# Mutating a nanobody against a translation initiation factor

The target is a translation initiation factor from the Bacteroidota/Chlorobiota group.

Target sequence: MVSKSHLDAMVTLKVRFEKKGRRGKGVTVVSGFHHTREDLESLARKLKSTCGAGGTVKNETIEIQGDHREKVKALLADMGFNVGK

Starting nanobody, numbered sequentially along the chain: QVQLQESGGGLVQPGGSLRLSCAASGSIFRIFAMGWYRQAPGKQREQVATITSGGYTEYADSVKGRFTISRDNAKNTVYLQMNSLKPEDTAVYYCNANVLDRSGRFYRSWGQGTQVTVSS

Folding the sequences together gives this model.
Amino acid sequence: MVSKSHLDAMVTLKVRFEKKGRRGKGVTVVSGFHHTREDLESLARKLKSTCGAGGTVKNETIEIQGDHREKVKALLADMGFNVGK
Amino acid sequence: QVQLQESGGGLVQPGGSLRLSCAASGSIFRIFAMGWYRQAPGKQREQVATITSGGYTEYADSVKGRFTISRDNAKNTVYLQMNSLKPEDTAVYYCNANVLDRSGRFYRSWGQGTQVTVSS
């Protein structure tokens, strides 16, 4: 039953969706990083590939085109990150 | 596979100091974070200190002001300077890292642990 990696409490990431316009467009945004740009780029590549979507590293966030919140949360947790909420 | 090797544990008197080291080796592409955790007999393993690749640190309340985590990115090594040690710091101390290996796998790797005993 050890149901979560409470031993992974390095930082808590947040995953949200930012709606853009009326056409249902938007981006999934991952924030809360305190990592190097290079590390964020590596993580972004994995997230984009898994979601089958475009995306970018912007400031200290990763943006993935579309609403992929649940898949992104699951993948980040599987990678050993703490994900909020 | 990435392996972590701790060193620097031992027996010390209350009020004393120890410096733990943990070196990561193997098929490392990136290490996102490293940290120290500890487990005393009959207790759950707990976070002691962590540091991200960007240098952000976090400490358990029980060690703030006494312990300092630092990192040498060139050596893939993390350190824990432990000052003003107390008997309640007695535990096995484990190193941990969030790793991206060269085969593209993301995971947490753990060391084998090093014993720290604070006793008269």
């Amino acid at each position: 039953m050890v149901s979560k990696s409470h031993l992974d409490a390095m930082v808590t990431l947040k995953v949200r969706f930012e709606k853009k316009g009326r056409r249902g467009k938007g981006v999934t945004v991952v924030s809360g990083f305190h990592h190097t740009r290079e590390d964020l780029e590596s993580l972004a590549r994995k997230l984009k590939s898994t979601c089958g979507a475009g995306g970018t590293v912007k400031n200290e966030t990763i943006e993935i085109q579309g609403d992929h919140r649940e898949k992104v949360k699951a993948l980040l947790a599987d990678m050993g990150f703490n994900v909020g909420k | 596979q990435v392996q972590l090797q701790e060193s620097g544990g031992g027996l010390v008197q209350p009020g004393g100091s120890l410096r733990l080291s943990c070196a990561a080796s193997g098929s490392i592409f990136r290490i996102f974070a490293m940290g120290w955790y500890r487990q005393a007999p009959g207790k759950q393993r707990e976070q002691v200190a962590t540091i991200t690749s960007g240098g952000y640190t976090e400490y358990a309340d029980s060690v703030k002001g006494r312990f300092t985590i630092s990192r040498d990115n060139a050596k893939n090594t993390v350190y824990l300077q432990m000052n003003s040690l107390k008997p309640e710091d007695t535990a096995v101390y484990y190193c941990n890292a969030n790793v991206l290996d060269r085969s593209g796998r993301f995971y947490r790797s753990w060391g084998q642990g090093t014993q720290v005993t604070v006793s008269s």

All structures and binding effects here are computed, and only experiments could confirm them.

## G55->D/N98->R

In the binder, G55 grazes target H34, and N98 in CDR3 hydrogen-bonds to the backbone of target G80. What happens when both become charged?

The variant is level with the starting design by the score, so that design remains the parent. D55 finds no lasting partner. R98 forms a salt bridge with target D8, bonds to the M79 and G80 backbones and rests against G80 and F81, yet these additions bring no net gain.

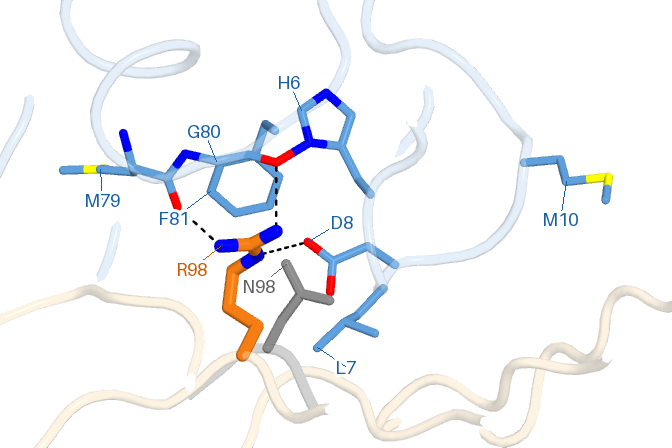
N98->R near target D8, M79, G80 and F81, with the old side chain gray, the new one orange and target residues blue. These views use one predicted model apiece and draw its polar contacts as dashes; only those that persist from model to model count as bonds in the text.

## T52->N/Y56->F

In CDR2, T52 lies against target H34 and H35 and bonds to the H34 backbone, while Y56 leans on target V11 and H34. How do asparagine and phenylalanine fare here?

The pair is computed to be unfavorable, and no reliable pose emerges. Losing the threonine's shape or the tyrosine's hydroxyl could be responsible.

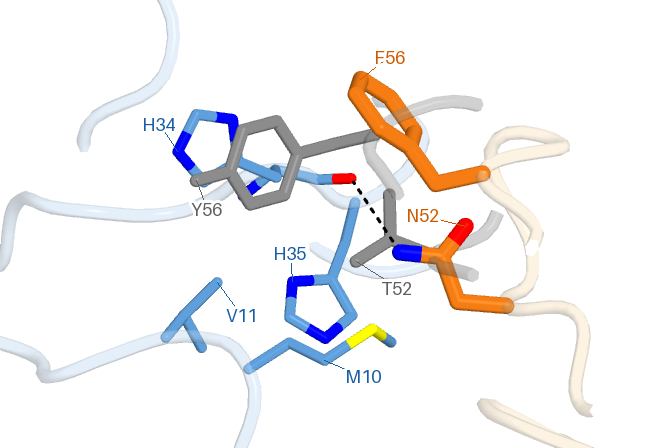
T52->N/Y56->F beside target V11, H34 and H35.

## A97->Y/R108->I

In CDR3, A97 has no regular target contact, while R108 makes a salt bridge with target D8 and touches G80. What comes of placing hydrophobic side chains at both?

This variant is far superior by the score and becomes the parent. I108 still touches target G80, but the salt bridge is gone, as is binder N98's bond to G80. Y97 stays off the target. Isoleucine may suit this glycine surface, or tyrosine may steady the loop; neither mutation can be credited alone.

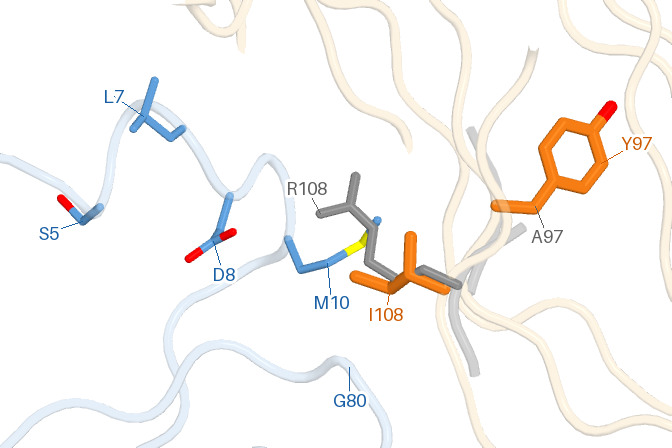
A97->Y/R108->I with target L7, D8, M10 and G80.

## L100->I

L100 in CDR3 only brushes target S42. Does it matter where its side chain branches?

By the score the variant is far inferior. I100 brushes the same serine, while binder N96 gains contact with target M10 and binder Y37 stops packing against target L7. The local contacts do not explain the drop, though branching nearer the backbone might alter the loop.

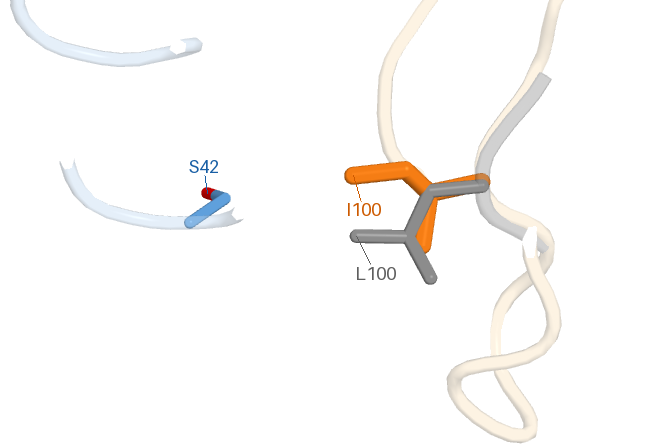
L100->I beside target S42.

## S53->T

S53 in CDR2 hydrogen-bonds to target D39 and the backbone of T36. Threonine keeps the hydroxyl and adds a methyl group, so what should we expect?

The mutation is computed to be strongly unfavorable, leaving the placement of the binder uncertain. The methyl may crowd the site or turn the hydroxyl from its partners.

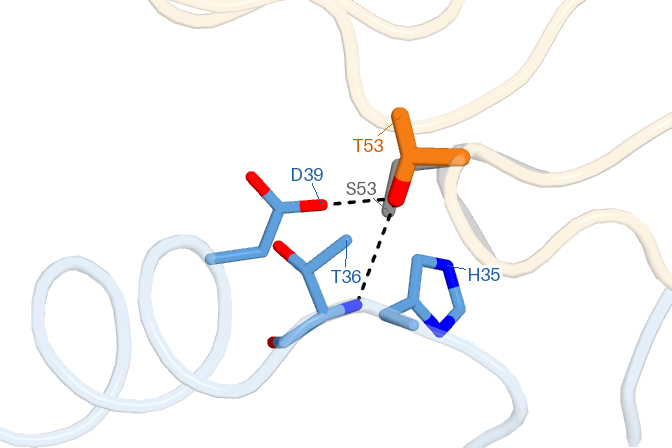
S53->T near target H35, T36 and D39.

## T52->Y/N98->I/F106->Y

The parent's T52 contacts target V11, H34 and H35, its N98 now bonds to the target M79 backbone, and its F106 lies against target L43, K46 and M79. How does the interface take changes at all three?

The result is far inferior by the score, with no dependable pose. Tyrosine is much bulkier than threonine, isoleucine lacks a hydrogen-bonding side chain, and Y106 adds a polar tip. Any of these could contribute.

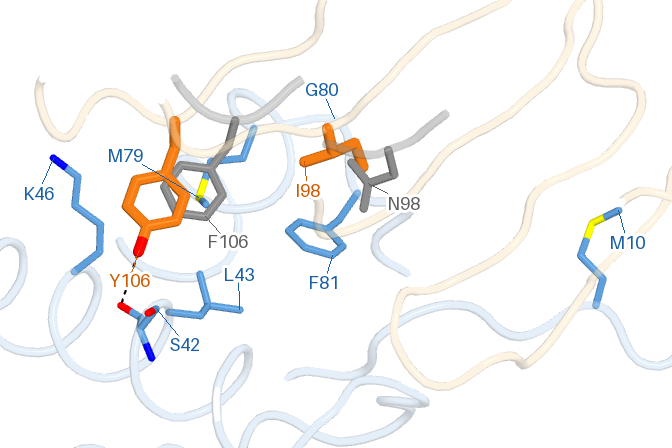
N98->I and F106->Y near target L43, K46, M79 and G80.

## F32->I/Y107->M

F32 in CDR1 sits against target H35, D39 and F81, and Y107 in CDR3 skims target M79. What if both rings give way to flexible or branched hydrophobic groups?

Together the mutations are computed to be highly unfavorable. I32 keeps target D39 and F81 but loses H35, and M107 still skims M79. Binder R30 and F106 adjust their contacts too. A flat ring may span the site at 32 better, although the change at 107 could matter as much.

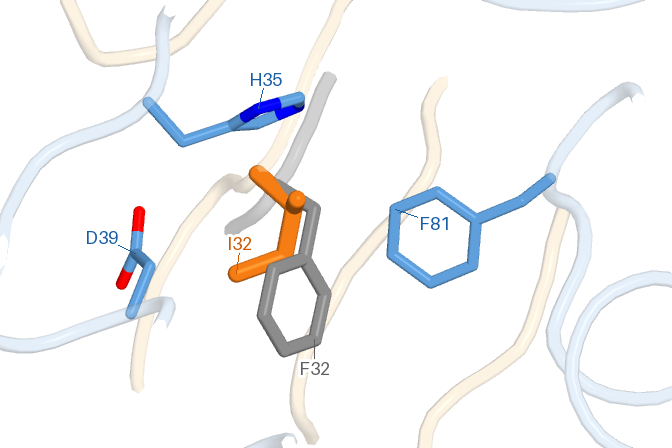
F32->I among target H35, D39 and F81.

## S53->R

Binder S53 bonds to target T36 and D39. What does a long, positive side chain do beside that aspartate?

The variant is inferior by the score. The binder adopts a different pose, in which R53 makes a backbone-to-backbone bond with target D78 and touches G80. Arginine probably cannot fit where serine sits, despite the complementary charge.

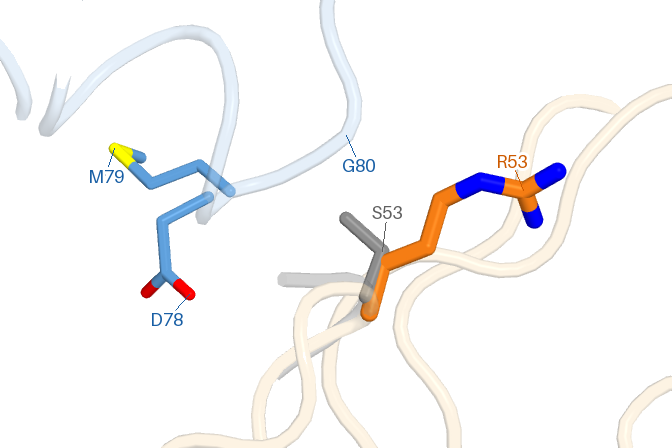
S53->R near target D78, M79 and G80, with the old binder laid onto the new pose.

## S53->A

Alanine is small, but has no hydroxyl to offer the target partners of S53, T36 and D39. How does it compare with the parent?

It is far inferior by the score, and the model settles on no trustworthy pose. Read alongside threonine and arginine, this suggests that the site needs both small size and a well-aimed hydroxyl.

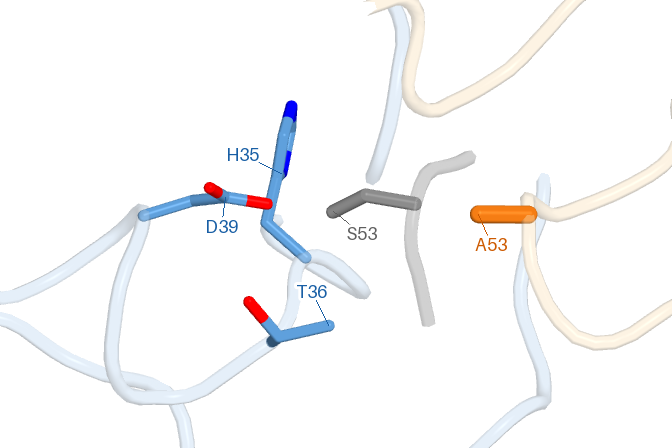
S53->A near target H35, T36 and D39.

## I108->Y

Binder I108 rests on target G80. What follows from giving it a longer, aromatic side chain?

The change is computed to be very unfavorable. Yet Y108 reaches target K4, L7, D8 and G80 and hydrogen-bonds to the G80 backbone. The contacts alone do not account for this, and a broader footprint need not mean tighter predicted binding.

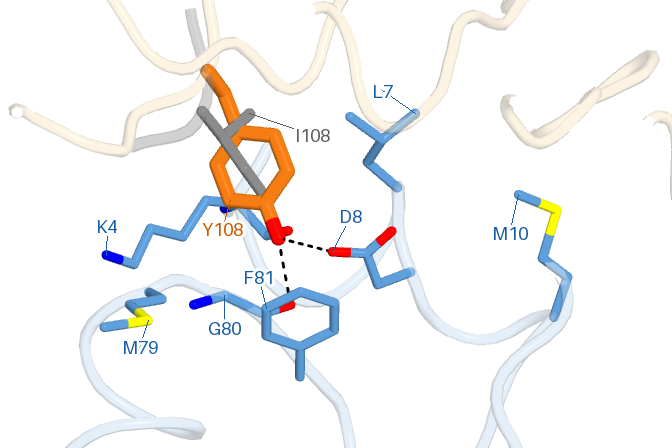
I108->Y among target K4, L7, D8 and G80.

## F32->Y/Y107->R

Binder F32 touches target H35, D39 and F81, while Y107 just meets target M79. What is the effect of adding a hydroxyl to one and a charge to the other?

The score places this variant as far inferior, and its pose is unreliable. The hydroxyl may lack room, or arginine may be a poor substitute for the ring at 107.

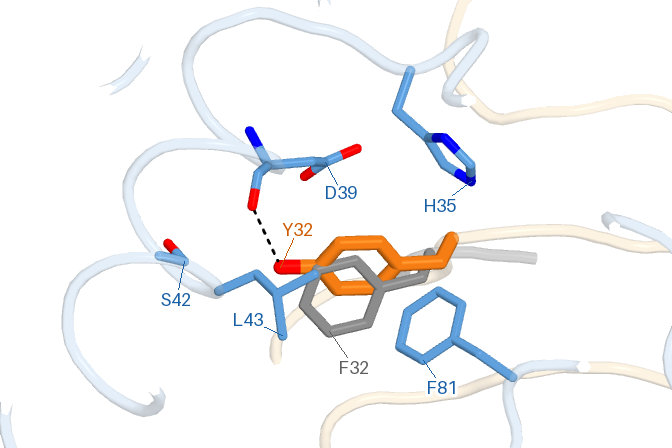
F32->Y near target H35, D39, L43 and F81.

## Y107->I

Binder Y107 makes only glancing contact with target M79. How does isoleucine do as the sole mutation?

It is computed to be strongly unfavorable. I107 has no persistent target contact, while binder Y37 gains a bond to the target H6 backbone and binder N96 meets target L7. Every replacement at 107 so far accompanies a large drop, suggesting that tyrosine supports the shape of CDR3.

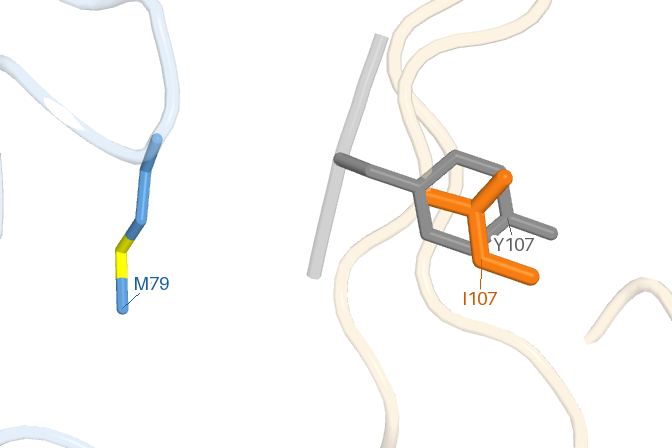
Y107->I beside target M79.

## F32->H/G54->S/F106->Y

Binder F32 packs against target H35, D39 and F81, G54 shares a backbone hydrogen bond with target H34, and F106 covers target L43, K46 and M79. What if each becomes more polar?

The combination is far inferior by the score and yields no convincing pose. Polar groups may sit poorly against the greasy parts of these patches, but the three effects cannot be separated.

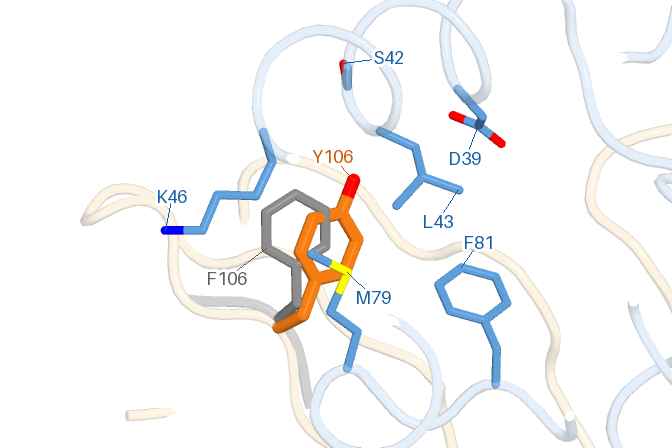
F106->Y near target L43, K46 and M79, with the variant laid onto the parent's pose.

## F106->G

The ring of binder F106 lies across target L43, K46 and M79. What happens with no side chain there at all?

The mutation is computed to be favorable, and this variant is the new parent. G106 only grazes target D78 and M79, but the backbone of binder G104 now hydrogen-bonds to target K46. Less bulk and more flexibility probably let CDR3 settle into a better position.

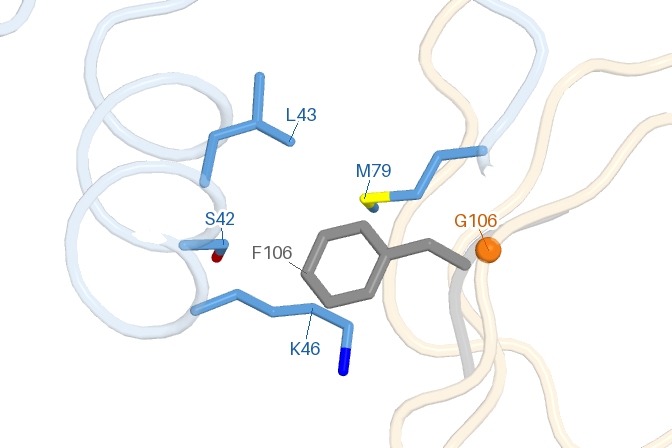
F106->G near target S42, L43, K46 and M79.

## G106->W/I108->L

In this parent, G106 lightly meets target D78 and M79, and I108 rests on target H6 and G80. How do tryptophan and leucine compare?

By the score they are far inferior. W106 spreads over target S42, L43, M79 and F81, L108 shifts to target M10, and binder G104 loses its bond to target K46. This fits the idea that bulk at 106 hinders the loop, though leucine may share the responsibility.

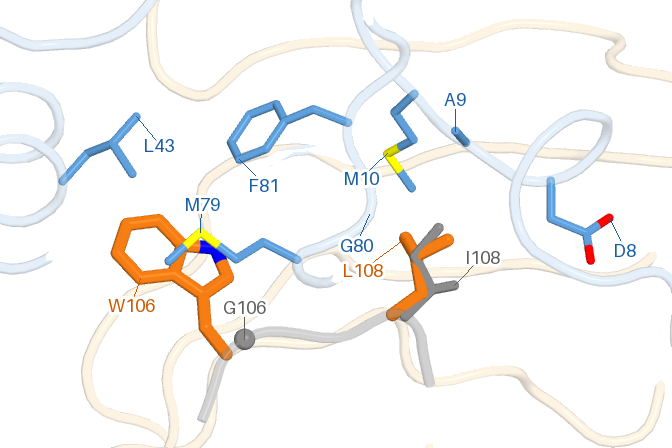
G106->W/I108->L among target M10, L43, M79 and F81.

## S109->V

S109 in CDR3 has no consistent contact with the target. What does valine do in such a place?

The mutation is computed to be highly unfavorable, and no credible pose results. Target contacts offer no explanation; the effect may run through the loop's own conformation.

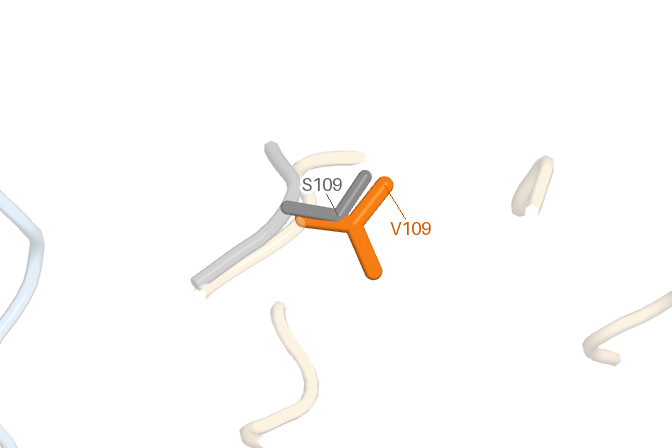
S109->V, with no target residue close enough to be drawn.

## F29->D/G54->R/T57->P

F29 in CDR1 brushes target S42 and R45. In CDR2, G54 bonds backbone to backbone with target H34, and T57 has no steady partner. What do two charges and a proline bring?

The variant is superior by the score, and all three mutations are kept. R54 retains the backbone bond, lies along target H34, H35 and T36 and forms a salt bridge with target E60. D29 and P57 make no lasting target contact, and binder R30 trades its hydrogen bond to target S42 for packing. Arginine is a plausible source of the gain, but it is not tested alone.

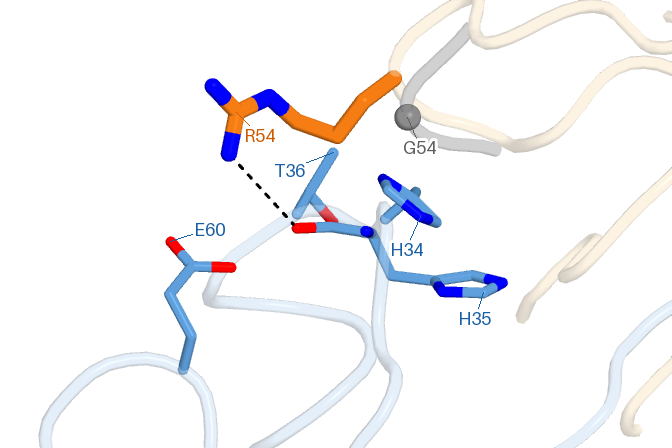
G54->R with target H34, H35, T36 and E60.

## What the target wants from a binder

The best design carries F29->D/G54->R/T57->P/A97->Y/F106->G/R108->I. It is far superior to the start by the score, and its interface is predicted with confidence.

Final sequence: QVQLQESGGGLVQPGGSLRLSCAASGSIDRIFAMGWYRQAPGKQREQVATITSRGYPEYADSVKGRFTISRDNAKNTVYLQMNSLKPEDTAVYYCNYNVLDRSGRGYISWGQGTQVTVSS

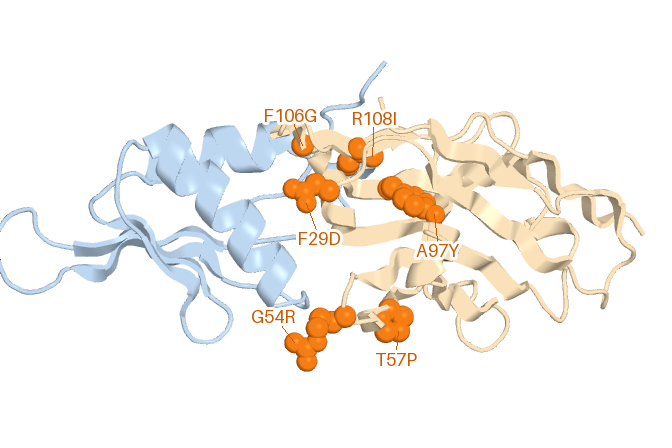
The final complex, with the target pale blue, the binder pale orange and side chains that differ from the start as orange spheres.

Around target H34 to D39, the predictions favor precise polar contacts. Binder S53 is the clearest case, a small hydroxyl bonding to target T36 and D39. The best design also keeps T52 bonded to the target H34 backbone, R30 paired with target D39 and the F32 ring against target H35 and F81. Arginine at 54 adds a reach to target E60.

Along target K46, M79 and G80, the predictions favor a CDR3 that can bond through its backbone, as G104 does with K46 and Y107 with M79. That goes with glycine at 106, a compact isoleucine at 108, N98 bonding to the M79 backbone and L100 against K46. Nearby, binder A33, T50 and N96 cover target M10, while framework Y37, R45 and W110 engage target D8.

The predictions argue against replacing S53 or placing large rings at 106 or 108. They also favor leaving L100, Y107 and S109 alone, since even residues with little target contact can matter greatly to the modelled fit.